Designing an antibody Fv against a GST C-terminal domain-containing protein

The target is a GST C-terminal domain-containing protein from Rotaria sordida, possibly just one domain of it.

Target sequence: MGTTPQEEALVMMLCEEAHDVRAKFRALCNKPNGGSDAEKNEFLATVLGVFFKQLDALLSKQNRKFAVSDEPTVADFLLYEYIDYCLSFDDEHKLLEQYPNVQQLLQQIQELPELKEYIATTHAQVPINIKSAKFGATVIKQK

Starting Fv, with its heavy (H:) and light (L:) chains each numbered sequentially: VH: EVQLVESGGGLVQPGGSLRLSCAASGFFSHSGSDHWVRQAPGKGLEWVASIRSLSGKTYYADSVKGRFTISADTSKNTAYLQMNSLRAEDTAVYYCARRTVPAYFAYWGQGTLVTVSS VL: DIQMTQSPSSLSASVGDRVTITCRASQSISNELAWYQQKPGKAPKLLIYSASNLQSGVPSRFSGSRSGTDFTLTISSLQPEDFATYYCQQIYNRPPTFGQGTKVEIK

Predicted starting complex, target first:
């Protein structure tokens, strides 16, 4: 969480937005065929693209190292984790390349040693895709 | 700190085999891919092969197709390049690189030398 | 396969010079081009991503630009540590191909 009421509210808002995007991604991945190319492209253009545009604009307005603060918060780790899964559809990352502030944020978070620990303690062993999904079915085990 | 470490290079005769490994630490990515890029002595960079981390899909340069096999063990955070039927023109420094978020080769190992010579 | 043609193949320059290196793609690749620096015996280092975005920790004297399928890496004031070989790479389609390289040498 952030250290001020305003930072705490922003953390909660970003976590809720990340959760909403992940929920739509998961629903698409759980379809019998893992979603068609057309459905994946629709998700990229609408759900993820709108989210990236809003997030990039938010990040461009602030002079902070991370999304909420100069120190990482849970919002940063959720953003990285959920966007990373969604980018499984962005082959060659053609959508992400349009949003330089999002790219920079993800790169900074990716390099944090705390990220590995966060994933291991909060999301380990729970696949974003089930075995019947065609995309991202492999489970990464960290224990 | 993010690190990639290659191993398994060495001297081998034409027609021989070697298996390269790329162990990663400090990485976590579901959207990522592991890549091998080689550089013959005095020459430029040549992409060799890649594997997508979660799907396991593999891709090869035409120059190595049918002879090289890329694989990964995600539980060990390690990628492998099995090189068979080696030829003199396969002599190169072999780098592993990761394409993660963002989708660029920001992370490279220091390389492992493969020499194919009689 | 998308071919990336770099020019020049080599150049000589003095410290303080403005240096430009050009890379042309054989087809449209949008902004999906990276520039790398490589010093002898070392792995390549990412300088520029998405044609014009500076990688973290890279000095601001480096910049990249795009005009159609032509991409340019510029070093505004060459420093002693900038003598190296530079590669472009497209990531638009597989295989992710590299240019042939440009060696920047001391005049």
């Amino acid at each position: 969480m952030g250290t001020t009421p305003q930072e705490e509210a922003l953390v909660m808002m970003l976590c809720e937005e990340a959760h909403d995007v992940r929920a739509k991604f998961r629903a698409l991945c759980n379809k019998p065929n893992g979603g068609s190319d057309a459905e994946k492209n629709e998700f990229l253009a609408t759900v993820l693209g709108v989210f990236f545009k809003q997030l990039d604009a938010l990040l461009s307005k602030q002079n902070r190292k991370f999304a909420v603060s100069d120190e990482p918060t849970v919002a940063d780790f959720l953003l990285y984790e959920y966007i990373d899964y969604c980018l499984s559809f962005d082959d060659e990352h053609k959508l992400l390349e349009q949003y330089p502030n999002v790219q920079q944020l993800l790169q900074q978070i990716q390099e944090l040693p705390e990220l590995k620990e966060y994933i291991a303690t909060t999301h380990a062993q729970v696949p974003i895709n089930i075995k019947s999904a065609k995309f991202g079915a492999t489970v990464i085990k960290q224990k | 700190e993010v690190q990639l470490v290659e191993s398994g290079g060495g001297l081998v005769q034409p027609g021989g085999s070697l298996r390269l490994s790329c162990a990663a630490s400090g990485f976590f990515s579901h959207s990522g891919s592991d890549h091998w890029v080689r550089q013959a002595p005095g020459k430029g960079l040549e992409w060799v092969a890649s594997i997508r981390s979660l799907s396991g899909k593999t891709y090869y340069a035409d120059s190595v197709k049918g002879r090289f096999t890329i694989s990964a063990d995600t539980s060990k955070n390690t990628a492998y390049l099995q090189m068979n039927s080696l030829r003199a023109e396969d002599t190169a420094v072999y780098y592993c690189a990761r394409r993660t978020v963002p989708a660029y080769f920001a992370y490279w190992g220091q390389g492992t030398l493969v020499t194919v010579s009689s | 396969d998308i071919q990336m043609t770099q020019s020049p193949s080599s150049l000589s320059a003095s410290v303080g010079d403005r240096v430009t290196i050009t890379c042309r793609a054989s087809q449209s690749i949008s902004n999906e081009l990276a520039w790398y620096q490589q010093k002898p015996g070392k792995a390549p280092k990412l300088l520029i991503y998405s044609a014009s975005n500076l990688q973290s920790g890279v000095p601001s004297r480096f910049s990249g630009s795009r005009s159609g399928t032509d991409f340019t890496l510029t070093i505004s004031s060459l420093q002693p540590e900038d003598f190296a070989t530079y590669y472009c790479q497209q990531i638009y389609n597989r295989p992710p191909t590299f240019g042939q390289g440009t060696k920047v040498e001391i005049k």

Every structure, and every rise, fall or standstill in binding, is computed rather than measured.

1. With H: threonine 100 to serine, does the binder hold the target more firmly? Prediction: no, less firmly. H:Thr100, in CDR-H3, hydrogen-bonds to target Gln110. Serine keeps the hydroxyl but lacks the methyl group, which may help hold it in position. The variant cannot be placed reliably on the target, so that explanation is a guess. The starting design remains the parent sequence, the best so far, on which the next step builds.

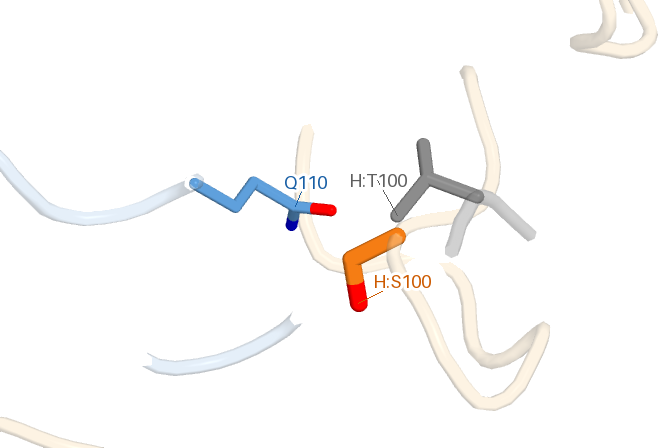
H: threonine 100 to serine beside target Gln110, with the old side chain gray, the new one orange and the target's residues blue. Throughout, dashed lines are the polar contacts of just the one model drawn; only those that persist from model to model count as bonds in the text.

2. After H: alanine 103 to glycine, does binding go down? Prediction: no, it goes up instead. H:Ala103, in CDR-H3, rests against target His93, whereas glycine only grazes it. Reduced contact does not itself explain the gain, though removing the methyl may ease crowding or let the loop bend more comfortably. The change joins the parent sequence.

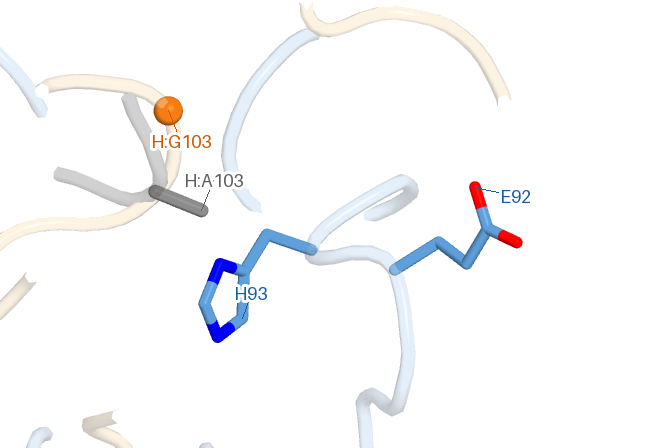
H: alanine 103 to glycine, with target Glu92 and His93.

3. How do H: glycine 26 to aspartate and L: arginine 94 to tyrosine together alter binding? Prediction: they erode it severely. H:Gly26, in CDR-H1, hardly meets target Lys116, while L:Arg94, in CDR-L3, forms salt bridges with target Asp91 and Glu92. The variant has no dependable pose. Losing a positive charge beside this acidic loop is a plausible cause, but this step cannot separate the changes. Both are dropped.

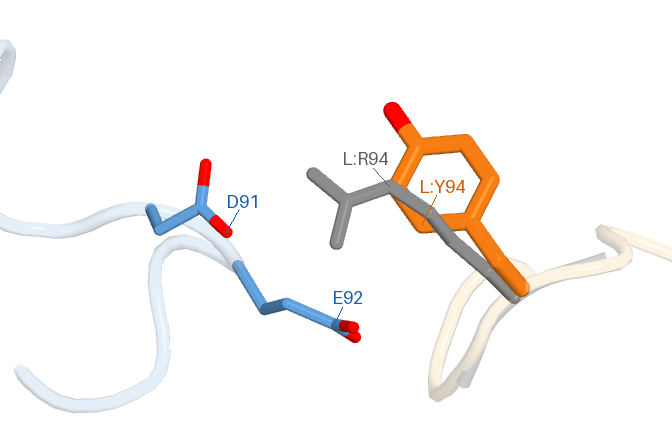
L: arginine 94 to tyrosine, overlaid on the earlier design's pose, with target Asp91 and Glu92.

4. Which way does affinity move with H: phenylalanine 28 to glutamate and H: histidine 30 to phenylalanine? Prediction: steeply downward. In the parent sequence, both CDR-H1 residues lie against target Ile140. H:His30 also touches target Asp84 and Tyr85, and its backbone hydrogen-bonds to that aspartate. Glutamate puts a charge where a hydrophobic contact was, and phenylalanine lacks histidine's polar nitrogens. Either could be costly, and no trustworthy pose emerges to suggest which. Neither is kept.

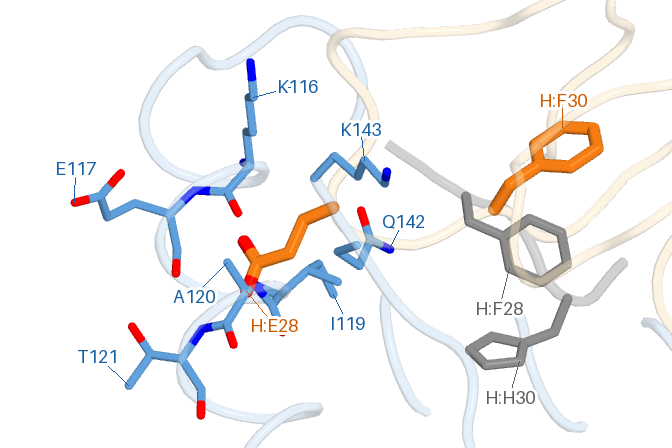
H: histidine 30 to phenylalanine and H: phenylalanine 28 to glutamate, overlaid on the earlier design's pose, with target residues including Lys116, Ile119 and Gln142.

5. How is binding affected by H: leucine 54 to serine and H: valine 101 to proline? Prediction: positively. In CDR-H2, leucine leans on target Phe135 and Gly136, while serine meets target Ser88 instead. In CDR-H3, valine's backbone hydrogen-bonds to target Gln110; proline nestles against target Tyr80, Asp84 and Leu87, and its backbone bonds to target His93. Nearby, H:Ser31 and H:Arg52 gain hydrogen bonds to the target backbone, and H:Pro102 reaches target Leu106. Proline may stiffen the loop in a shape that suits this helical surface, although neither change is tested alone. Both are carried forward.

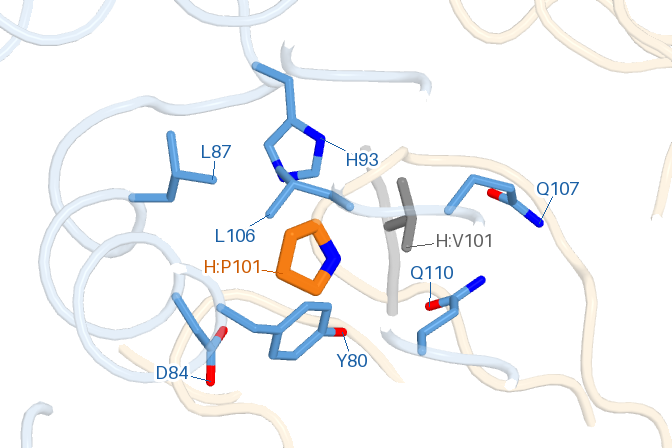
H: valine 101 to proline, with target residues including Tyr80, Asp84, Leu87, His93 and Gln110.

6. What is the binding verdict on H: serine 29 to arginine? Prediction: unfavorable, with weaker binding. H:Ser29, in CDR-H1, hydrogen-bonds to target Asp84. Despite its opposite charge, arginine makes only glancing contact with that residue. Other contacts rearrange: H:His30 loses target His123, while H:Arg52 and H:Arg99 settle against target Asp91 and Glu92, respectively. The long side chain probably fits poorly here, and the parent sequence keeps serine.

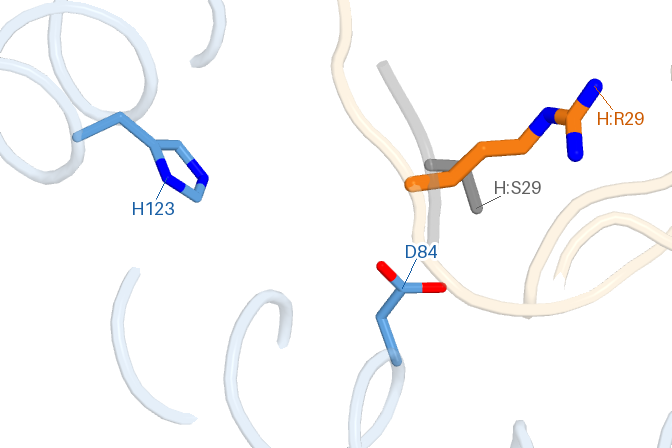
H: serine 29 to arginine, with target Asp84 and His123.

7. With L: tyrosine 49 to leucine, does the binder grip more firmly? Prediction: no, about as firmly as before. This framework position sits against target Gln107 with either side chain, which suggests that the contact needs some bulk but not specifically an aromatic ring. Tyrosine stays.

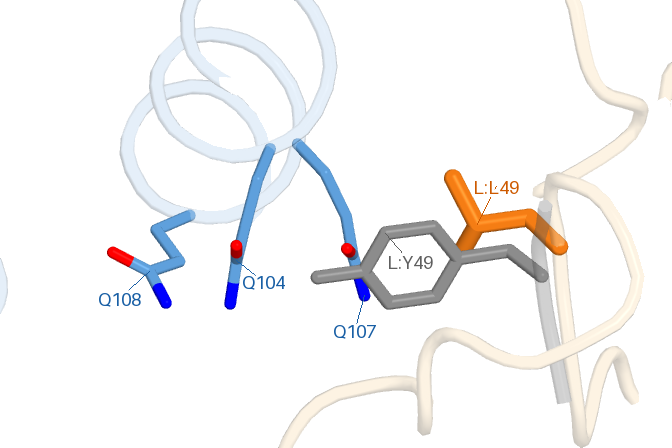
L: tyrosine 49 to leucine, with target Gln104, Gln107 and Gln108.

8. After L: glutamate 32 to methionine, does binding fall? Prediction: no, it rises. L:Glu32, in CDR-L1, presses its negative charge close to target Glu97. Neutral methionine keeps that contact and also lies against target Glu92 and Lys94. H:Tyr104 and L:Ser50 gain hydrogen bonds to target Glu97, though H:His30 loses touch with target His123. Relief of charge repulsion, together with broader packing, is the likely benefit. Methionine enters the parent sequence.

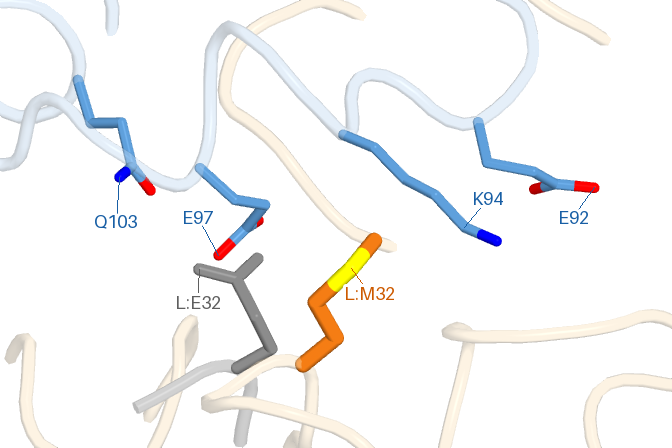
L: glutamate 32 to methionine, with target Glu92, Lys94, Glu97 and Gln103.

9. What does H: glycine 26 to aspartate do to binding on its own? Prediction: it leaves binding much as it is. Where glycine barely reaches target Lys116, aspartate forms a salt bridge. However, neighboring H:Phe27 loses its packing against target Gln110 and Lys116, so gain and loss may cancel. Although the parent sequence has moved on since step 3, this points to the loss of L:Arg94 as the likelier problem there. Glycine is retained.

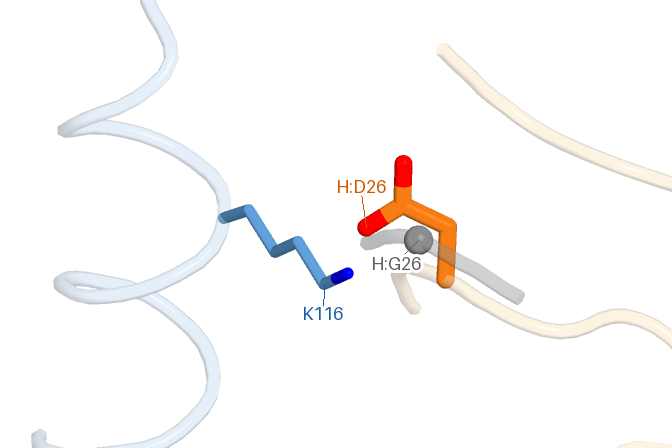
H: glycine 26 to aspartate, with target Lys116.

10. Where does affinity go with L: asparagine 53 to aspartate? Prediction: nowhere much; it stays put. L:Asn53, in CDR-L2, only brushes target Gln103, and aspartate finds no lasting contact. H:Tyr104 and L:Ser50 lose their hydrogen bonds to target Glu97, while new ones link H:Tyr104 to target Gln103 and the L:Arg94 backbone to target Glu92. This looks like an even trade, and the change is not adopted.

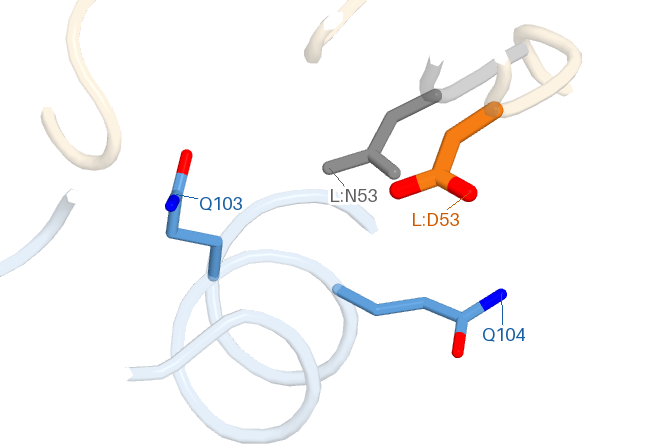
L: asparagine 53 to aspartate, with target Gln103 and Gln104.

11. How is binding affected by L: asparagine 31 to histidine? Prediction: it isn't, really. L:Asn31, in CDR-L1, scarcely contacts target Glu97, whereas histidine lies against it and hydrogen-bonds to both its side chain and its backbone. The contacts do not explain why this brings no benefit; perhaps the new bonds merely replace bonds to water. The parent sequence is unchanged.

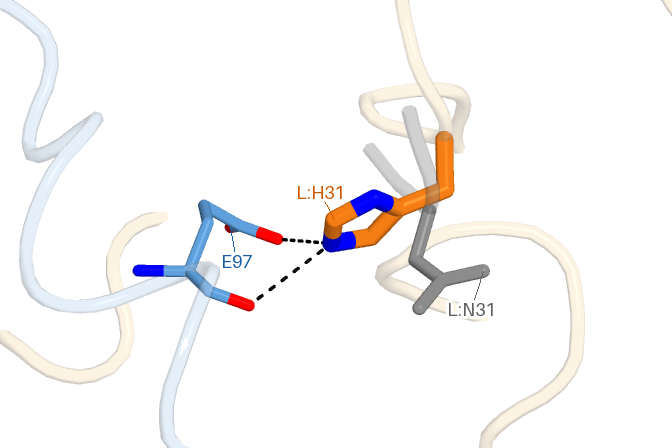
L: asparagine 31 to histidine, with target Glu97.

12. What is the verdict on H: serine 29 to leucine? Prediction: unfavorable, as binding weakens. Leucine trades serine's hydrogen bond to target Asp84 for packing against target Tyr80 and Asp84, and the binder shifts. H:Arg52 and L:Ser30 pick up hydrogen bonds, but H:Phe27 leaves target Tyr80 and Gln110, and H:Arg99 loses its salt bridge to target Glu92. Taken with step 6, this suggests that there is little room here for a large side chain. Leucine is discarded.

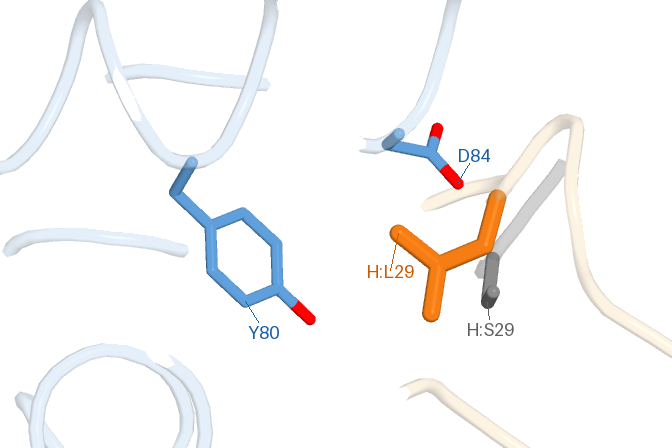
H: serine 29 to leucine, with target Tyr80 and Asp84.

13. With H: serine 29 to glycine and H: proline 102 to valine, is the target held more firmly? Prediction: yes, more firmly. Glycine gives up the hydrogen bond to target Asp84, while valine, in CDR-H3, covers target Gln103, Leu106 and Gln107 just as proline does. H:Ser31 gains contact with target Ser88, and H:Arg52 bonds to target His93 and the backbone of target Asp90, although H:Phe27 and H:Arg99 lose some contacts. Neither change can take the credit alone, but the variants at H: position 29 are all consistent with small size mattering more than the hydrogen bond. Both changes are kept.

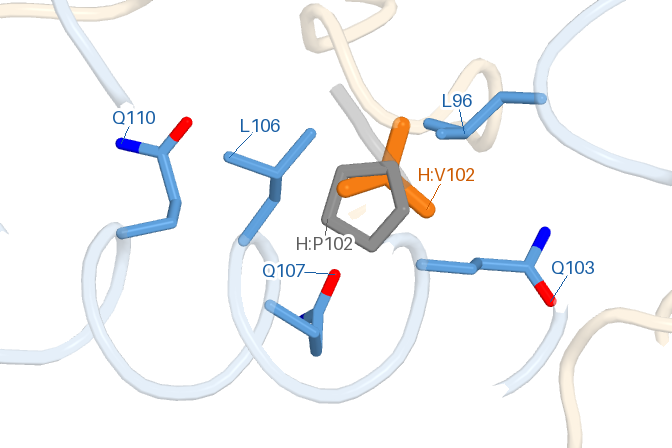
H: proline 102 to valine, with target Leu96, Gln103, Leu106, Gln107 and Gln110.

14. After H: alanine 106 to aspartate, does binding drop? Prediction: no, it increases. H:Ala106, in CDR-H3, has no consistent contact with the target. Aspartate hydrogen-bonds to target Gln107 and Gln110, and H:Thr100 also gains a bond to the latter. Glutamine amides are good donors to a carboxylate, and these bonds apparently outweigh repulsion from nearby target Glu111. The change is kept.

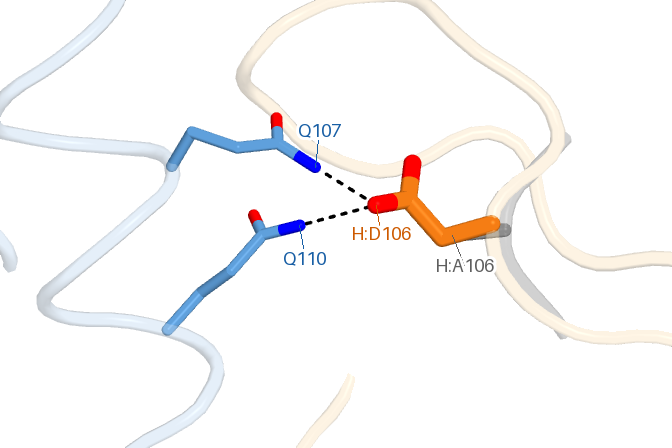
H: alanine 106 to aspartate, with target Gln107 and Gln110.

The best design overall comes from step 14 and is predicted to bind far better than the start. Its new residues are H:Gly29, H:Ser54, H:Pro101, H:Val102, H:Gly103, H:Asp106 and L:Met32, and its interface is modelled with confidence.

Final sequence: VH: EVQLVESGGGLVQPGGSLRLSCAASGFFGHSGSDHWVRQAPGKGLEWVASIRSSSGKTYYADSVKGRFTISADTSKNTAYLQMNSLRAEDTAVYYCARRTPVGYFDYWGQGTLVTVSS VL: DIQMTQSPSSLSASVGDRVTITCRASQSISNMLAWYQQKPGKAPKLLIYSASNLQSGVPSRFSGSRSGTDFTLTISSLQPEDFATYYCQQIYNRPPTFGQGTKVEIK

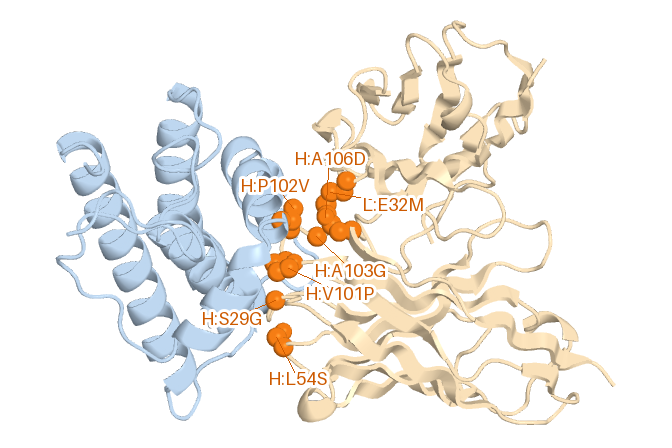
The whole final complex, with the target pale blue, the binder pale orange and the side chains that differ from the start as orange spheres.

For this target, the predictions favor positive side chains facing its acidic loop at Asp91 and Glu92, supplied by H:Arg52 and L:Arg94, with H:Arg99 alongside. The target helix bearing Asp84, Tyr85 and Ser88 is met by polar H:His30 and H:Ser31, with a small residue preferred at H: position 29. Aromatic H:Phe27 covers target Tyr80, Leu115 and Ile119.

In CDR-H3, the predictions favor hydrogen-bonding partners for target Gln107 and Gln110, provided by H:Asp106 and H:Thr100, along with the minimal H:Gly103. Compact, nonpolar H:Pro101 and H:Val102 also appear to suit the site, though they are tested only together with H:Ser54 and H:Gly29, respectively. Beside target Glu97, neutral methionine is favored over glutamate at L: position 32.

The predictions argue against bulk at H: position 29, trimming H:Thr100 to serine, combining H:Glu28 with H:Phe30 and, probably, removing the charge of L:Arg94. Extra polar contacts at lightly engaged sites, such as H: position 26 and L: position 31, bring no computed gain, so a new bond is best judged together with what happens around it.